Reshaping a nanobody against a Streptomyces acyl-CoA thioesterase

The target is an acyl-CoA thioesterase from Streptomyces, or possibly one domain of it.

Target sequence: MEHVDTDASGVVHFSRYASWLETAVLENLDRLGAGLGALARANLELAVVELRMHYHAPVRFLDRVRVTARVERVGPARVQVSGEISREDPDDATRCATGSLLLGAVDLRTGAPSLLPENVRTTLKECSVRAQR

The binder is a nanobody that starts as: QVQLVESGGGLVQAGGSLRLSCAASGSTFNIAAMGWYRQAPGKQRELVAAILKPSSTEYADSVKGRFTISRDNAKNTVYLQMNSLKPGDTAVYYCNLVVLNGFTDEDYWGQGTQVTVSS

The site includes the target's strand residues R73, R78, Q80, L102 and D107, loops G75 to A77 and A112 to L115, and helical E118 and R121. Numbering runs sequentially along each chain, without an antibody scheme. Every structure and binding outcome here is computed, not measured. Swaps are always in the nanobody, and each mutant is compared with the parent, the best design so far.

What happens with D105I and E106D in CDR3?

Prediction: The mutant is a far poorer predicted binder, and its position on the target is uncertain. The parent's D105 forms a salt bridge with target R73, lies against G75 and P76, and hydrogen bonds to the backbone of A77 and R78. Isoleucine has no charge or side-chain hydrogen bonds to offer. Binder E106 only grazes the target, making D105I the likelier cause.

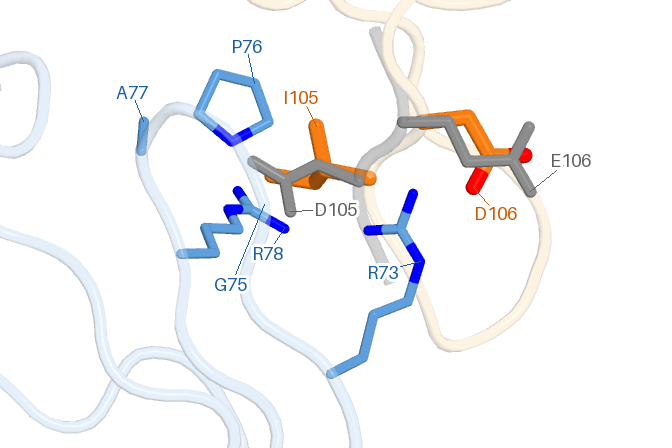
D105I and E106D overlaid on the parent's pose near target R73 and G75 to R78, with old side chains gray, new ones orange and target residues blue. Each close-up shows one of several predicted models, with close polar atoms joined by dashes; the text goes by what most predictions agree on, which may be fewer bonds.

How does CDR3 respond to F103I with D105N?

Prediction: This is a much poorer predicted binder, with no reliable placement. The parent's F103 rests against target E50, R52, Q80, S100 and L102, a spread that isoleucine may not cover. Asparagine keeps aspartate's shape but lacks the charge that pairs with target R73. Either loss could matter.

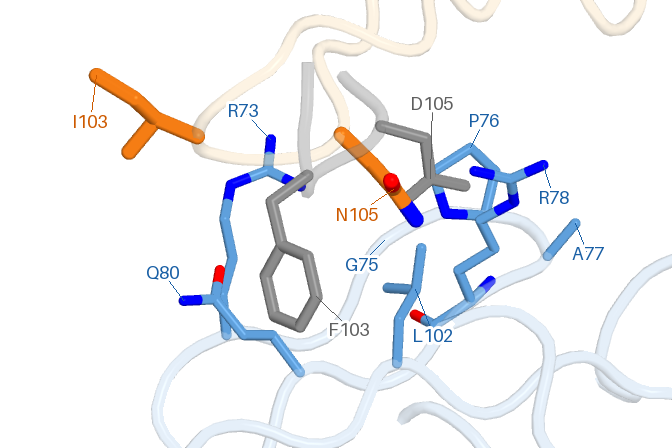
D105N and F103I overlaid on the parent's pose near target R73, R78, Q80 and L102.

What about E58N in CDR2 with G102P in CDR3?

Prediction: The pair gives a poorer predicted binder whose pose is unresolved. Binder E58 hydrogen bonds to target S114 and the backbone of L115, which the shorter asparagine may not reach. Binder G102 has no lasting contact, but proline could restrict the loop's shape.

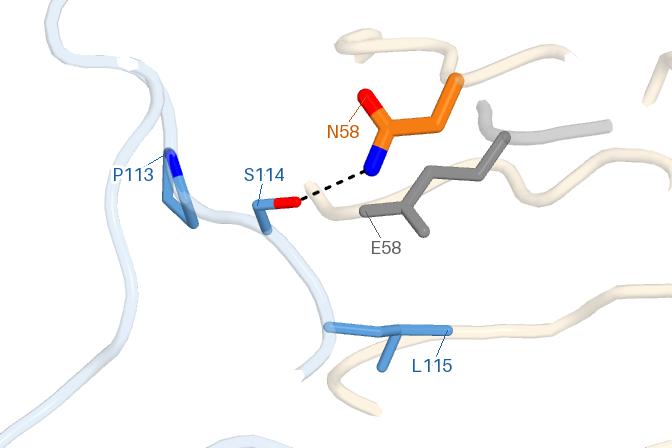
E58N beside target P113, S114 and L115.

What follows from L52D in CDR2 and G102F in CDR3?

Prediction: The result is a far poorer predicted binder that cannot be placed with confidence. Binder L52 lies against target P113, S114 and L115, a largely nonpolar surface where burying a charge is probably costly. Phenylalanine also adds bulk at a position with no steady contact, so the cause is unclear.

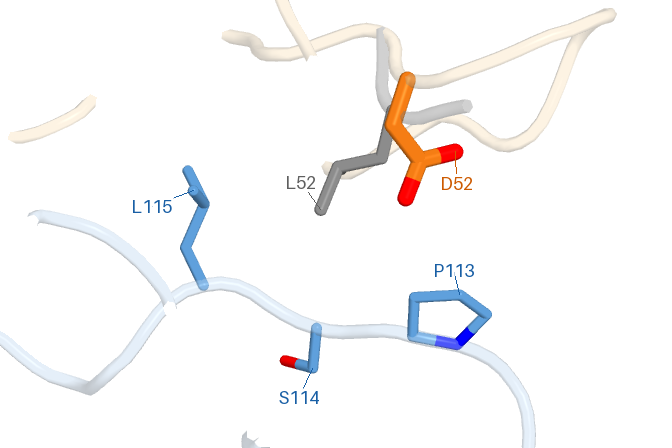
L52D overlaid on the parent's pose beside target P113 to L115.

How do L100H and D105N fare together in CDR3?

Prediction: They make a much poorer predicted binder, without a dependable pose. Binder L100 leans on target R78, and histidine changes its shape and polarity. D105N again removes the charge facing target R73, a plausible link with its earlier result.

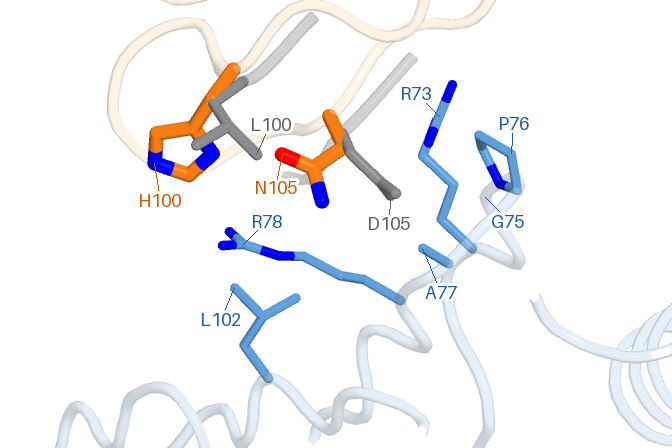
D105N and L100H overlaid on the parent's pose near target R73, R78 and L102.

What do G102R and D107E do in CDR3?

Prediction: This mutant is a better predicted binder and becomes the parent. Where glycine had no steady contact, binder R102 makes a backbone hydrogen bond with target R78. Binder E107 keeps aspartate's contact with target P76 and salt bridge to R121, using a longer side chain.

The pose also shifts. Binder A33 and V98 now meet target L115, and L100 meets P113. Framework Y37 and L47 leave target E118 and L115, and binder E58 loses its hydrogen bond to S114. The gain may reflect this reseating, and neither swap can be credited alone.

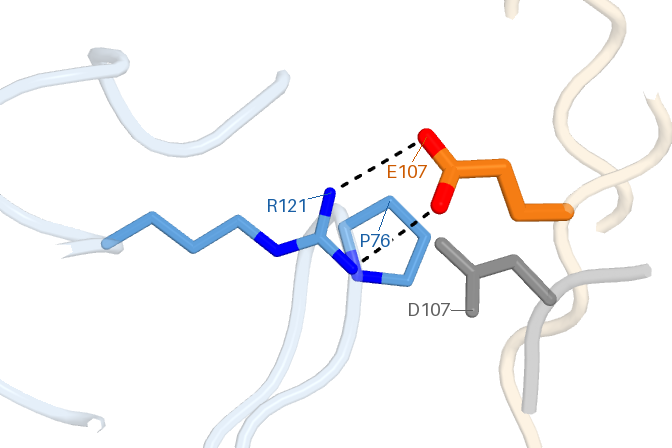
D107E beside target P76 and R121.

What comes of L52V in CDR2 with N101S and D105N in CDR3?

Prediction: A far poorer predicted binder results, its pose undetermined. Valine shortens the binder's reach toward target S114 and L115, and serine replaces N101, which has a backbone hydrogen bond with target R78. Losing the D105 charge is again a suspect.

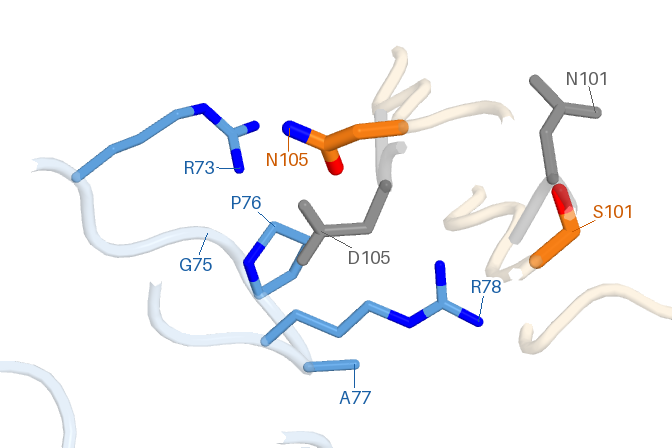
D105N and N101S overlaid on the parent's pose near target R73 and G75 to R78.

What if CDR3 takes N101G and T104G?

Prediction: The mutant is a much poorer predicted binder and finds no trustworthy pose. Both parent residues make backbone hydrogen bonds with target R78. Glycine can still form such bonds, so the contacts alone do not explain the result, though the pair may leave the loop too flexible.

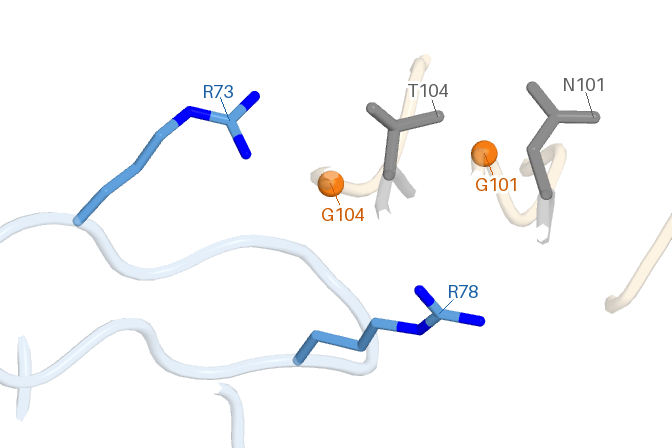
T104G and N101G near target R73 and R78.

How does CDR3 handle V98S, F103K and D105L?

Prediction: This combination is a far poorer predicted binder, with uncertain placement. Serine gives up valine's nonpolar surface against target P76 and L115. Lysine replaces a ring that touches target E50, and leucine cannot reproduce aspartate's salt bridge to target R73. Their separate effects are unknown.

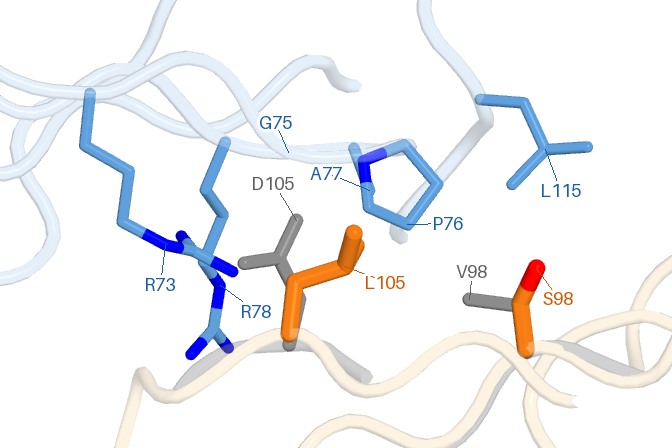
D105L and V98S overlaid on the parent's pose near target R73, P76, R78 and L115.

What is the effect of A32L in CDR1 with T104G in CDR3?

Prediction: The pair yields a better predicted binder, and both swaps are carried forward. Alanine had no steady contact, whereas binder L32 reaches target P113, S114 and L115, plausibly adding useful nonpolar packing. Binder G104 retains the backbone hydrogen bond with target R78, so glycine is acceptable here, at least without N101G.

Elsewhere, binder L100 regains contact with target R78, while R102 loses its bond to it. Binder D105 no longer leans on R78 but still bonds to its backbone, and F103 leaves target E50.

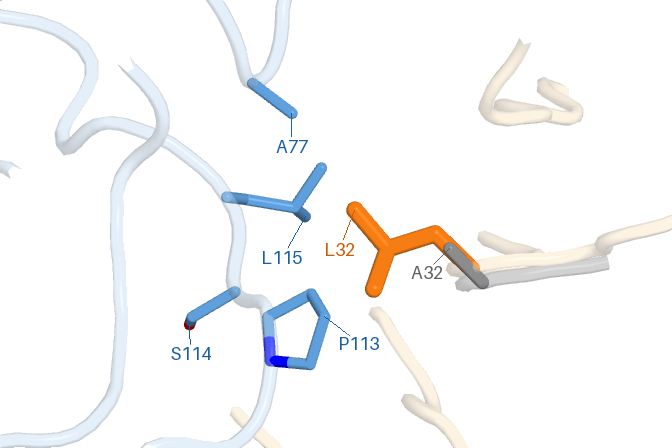
A32L beside target A77 and P113 to L115.

What about A33M in CDR1 with G104R and D105N in CDR3?

Prediction: This is a far poorer predicted binder that lacks a convincing pose. Methionine may crowd target L115, which binder A33 already touches. Arginine at 104 brings positive charge near target R78 just as D105N removes a negative one, which could repel this arginine-rich patch.

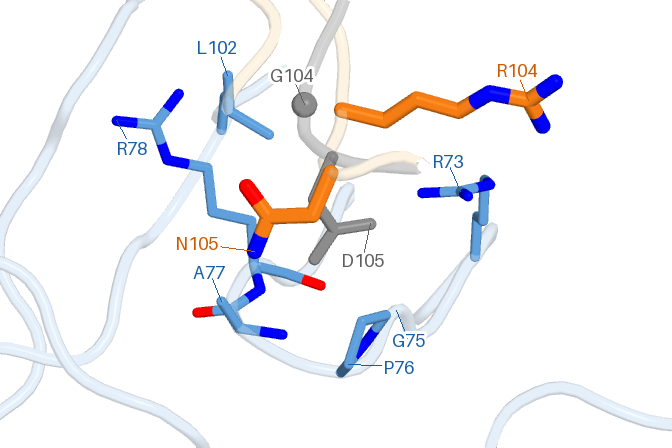
D105N and G104R overlaid on the parent's pose near target R73, R78 and L102.

Where do P54D and S56R in CDR2 and F103I in CDR3 lead?

Prediction: They produce a better predicted binder, which becomes the parent. Serine had no steady contact, but binder R56 forms a salt bridge with the target's D107 and hydrogen bonds to S114 and the backbone of P113. Its length and charge probably explain the gain, although it is not tested alone. Binder D54 merely brushes target A112, where proline made no steady contact. Binder I103, like phenylalanine in this parent, only skims target Q80 and L102.

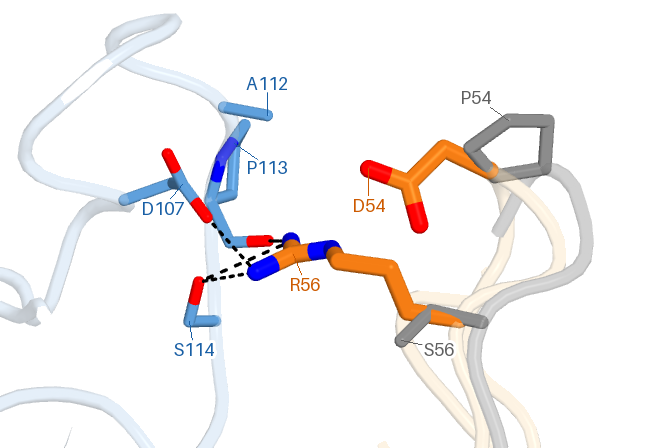
S56R and P54D beside target D107 and A112 to S114.

What happens with L32Y in CDR1 and A50L and L52F in CDR2?

Prediction: The mutant is a poorer predicted binder. Binder Y32 adds contacts with target A77 and L115 and a hydrogen bond to the backbone of S114. Binder L50 meets L115 more fully than alanine, and F52 stays against S114. However, binder A33 loses target L115, and R56 loses its salt bridge and its bond to S114. The added bulk may displace more valuable contacts than it creates.

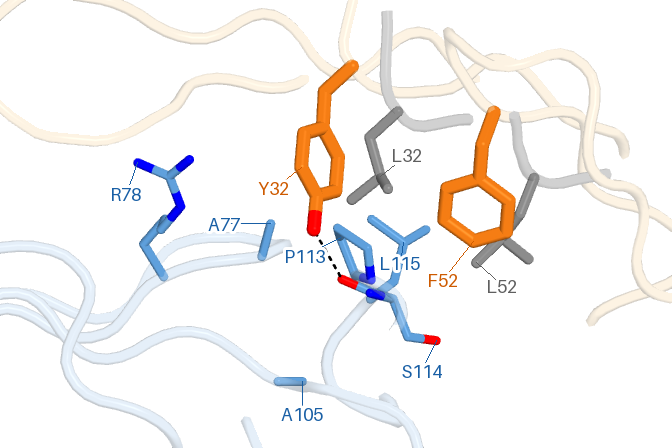
L32Y and L52F near target A77, R78 and P113 to L115.

How do L52I in CDR2 and R102P in CDR3 compare with the parent?

Prediction: Together they are a poorer predicted binder. Binder residue 52 moves its contact from target S114 to L115. Proline at 102 grazes target E50 and L102, while arginine only grazed L102. These small changes do not clearly explain the decline, though proline may constrain the loop unfavorably.

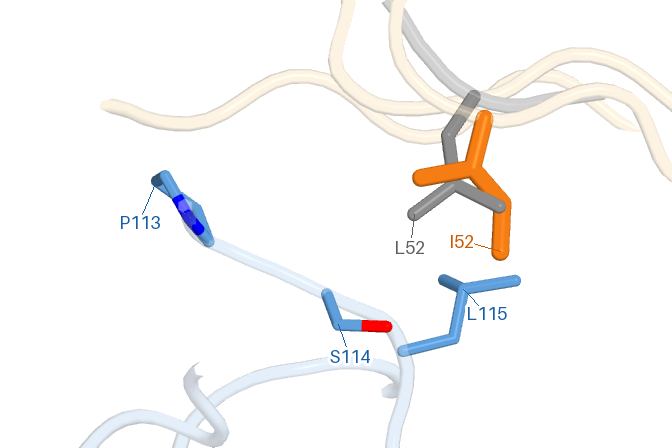
L52I beside target P113, S114 and L115.

What results from L52Q and R56N in CDR2 with L100Q in CDR3?

Prediction: A much poorer predicted binder emerges despite some new contacts. Binder Q52 hydrogen bonds to target S114 and the backbone of L115, and Q100 touches P113 as well as R78. Binder L47 and E58 reach target E118. But the short, neutral N56 keeps none of arginine's contacts, and binder D105 loses its backbone bond with target R73. These losses probably outweigh the gains.

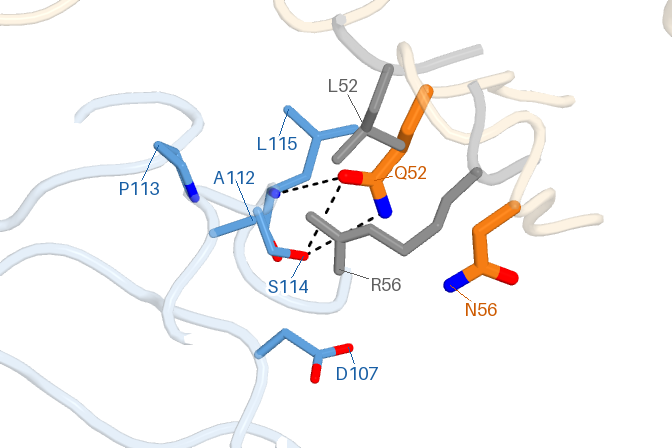
L52Q and R56N near target D107 and A112 to L115.

What do D54G and R56H in CDR2 and L100M in CDR3 do?

Prediction: This mutant is a far poorer predicted binder. Histidine, shorter than arginine and mostly neutral, only brushes target P113, losing the salt bridge and hydrogen bonds. That is the likeliest cause. Binder G54 drops a faint contact with target A112, and M100 stays against R78. Binder E58 gains a bond to target S114 and I103 meets R73, but L32 leaves S114 and V98 leaves L115.

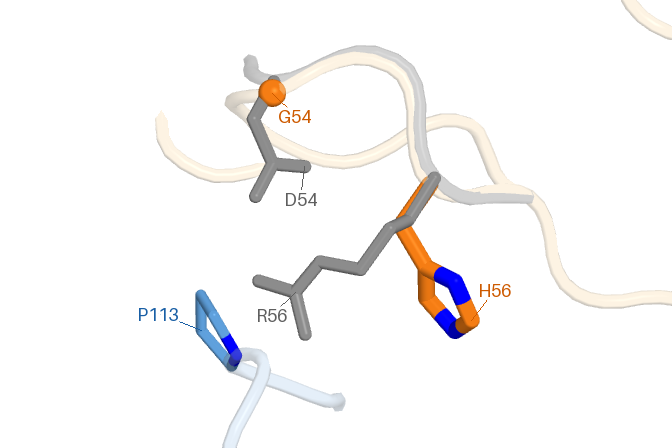
R56H and D54G near target P113, with the parent overlaid on the mutant's pose.

The best design overall carries A32L, P54D, S56R, G102R, F103I, T104G and D107E. It is a far better predicted binder than the start, with a confidently modelled interface.

Final sequence: QVQLVESGGGLVQAGGSLRLSCAASGSTFNILAMGWYRQAPGKQRELVAAILKDSRTEYADSVKGRFTISRDNAKNTVYLQMNSLKPGDTAVYYCNLVVLNRIGDEEYWGQGTQVTVSS

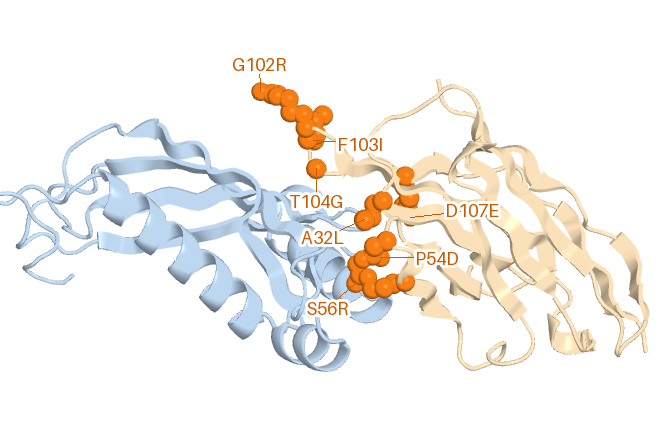
The final complex, with the target pale blue, the binder pale orange and side chains that differ from the start as orange spheres.

What does this target want from a binder?

The predictions favor charged anchors around a nonpolar center. Binder D105 pairs with target R73 and bonds to the backbone of A77 and R78, binder E107 pairs with target R121, and binder R56 reaches the target's D107 and the P113 to S114 loop. Between them, modest nonpolar side chains suit the surface: binder L32, A33, L52 and V98 cover target P76 and P113 to L115, while L100 rests on R78. Binder position 104 bonds with target R78 through its backbone, so glycine suffices.

The predictions disfavor replacing D105 or R56, exchanging L52, enlarging positions 32, 50 and 52 together, proline at 102, and paired glycines at 101 and 104. Every mutant combines swaps, so these preferences are inferred, with the most consistent support for keeping aspartate at binder position 105.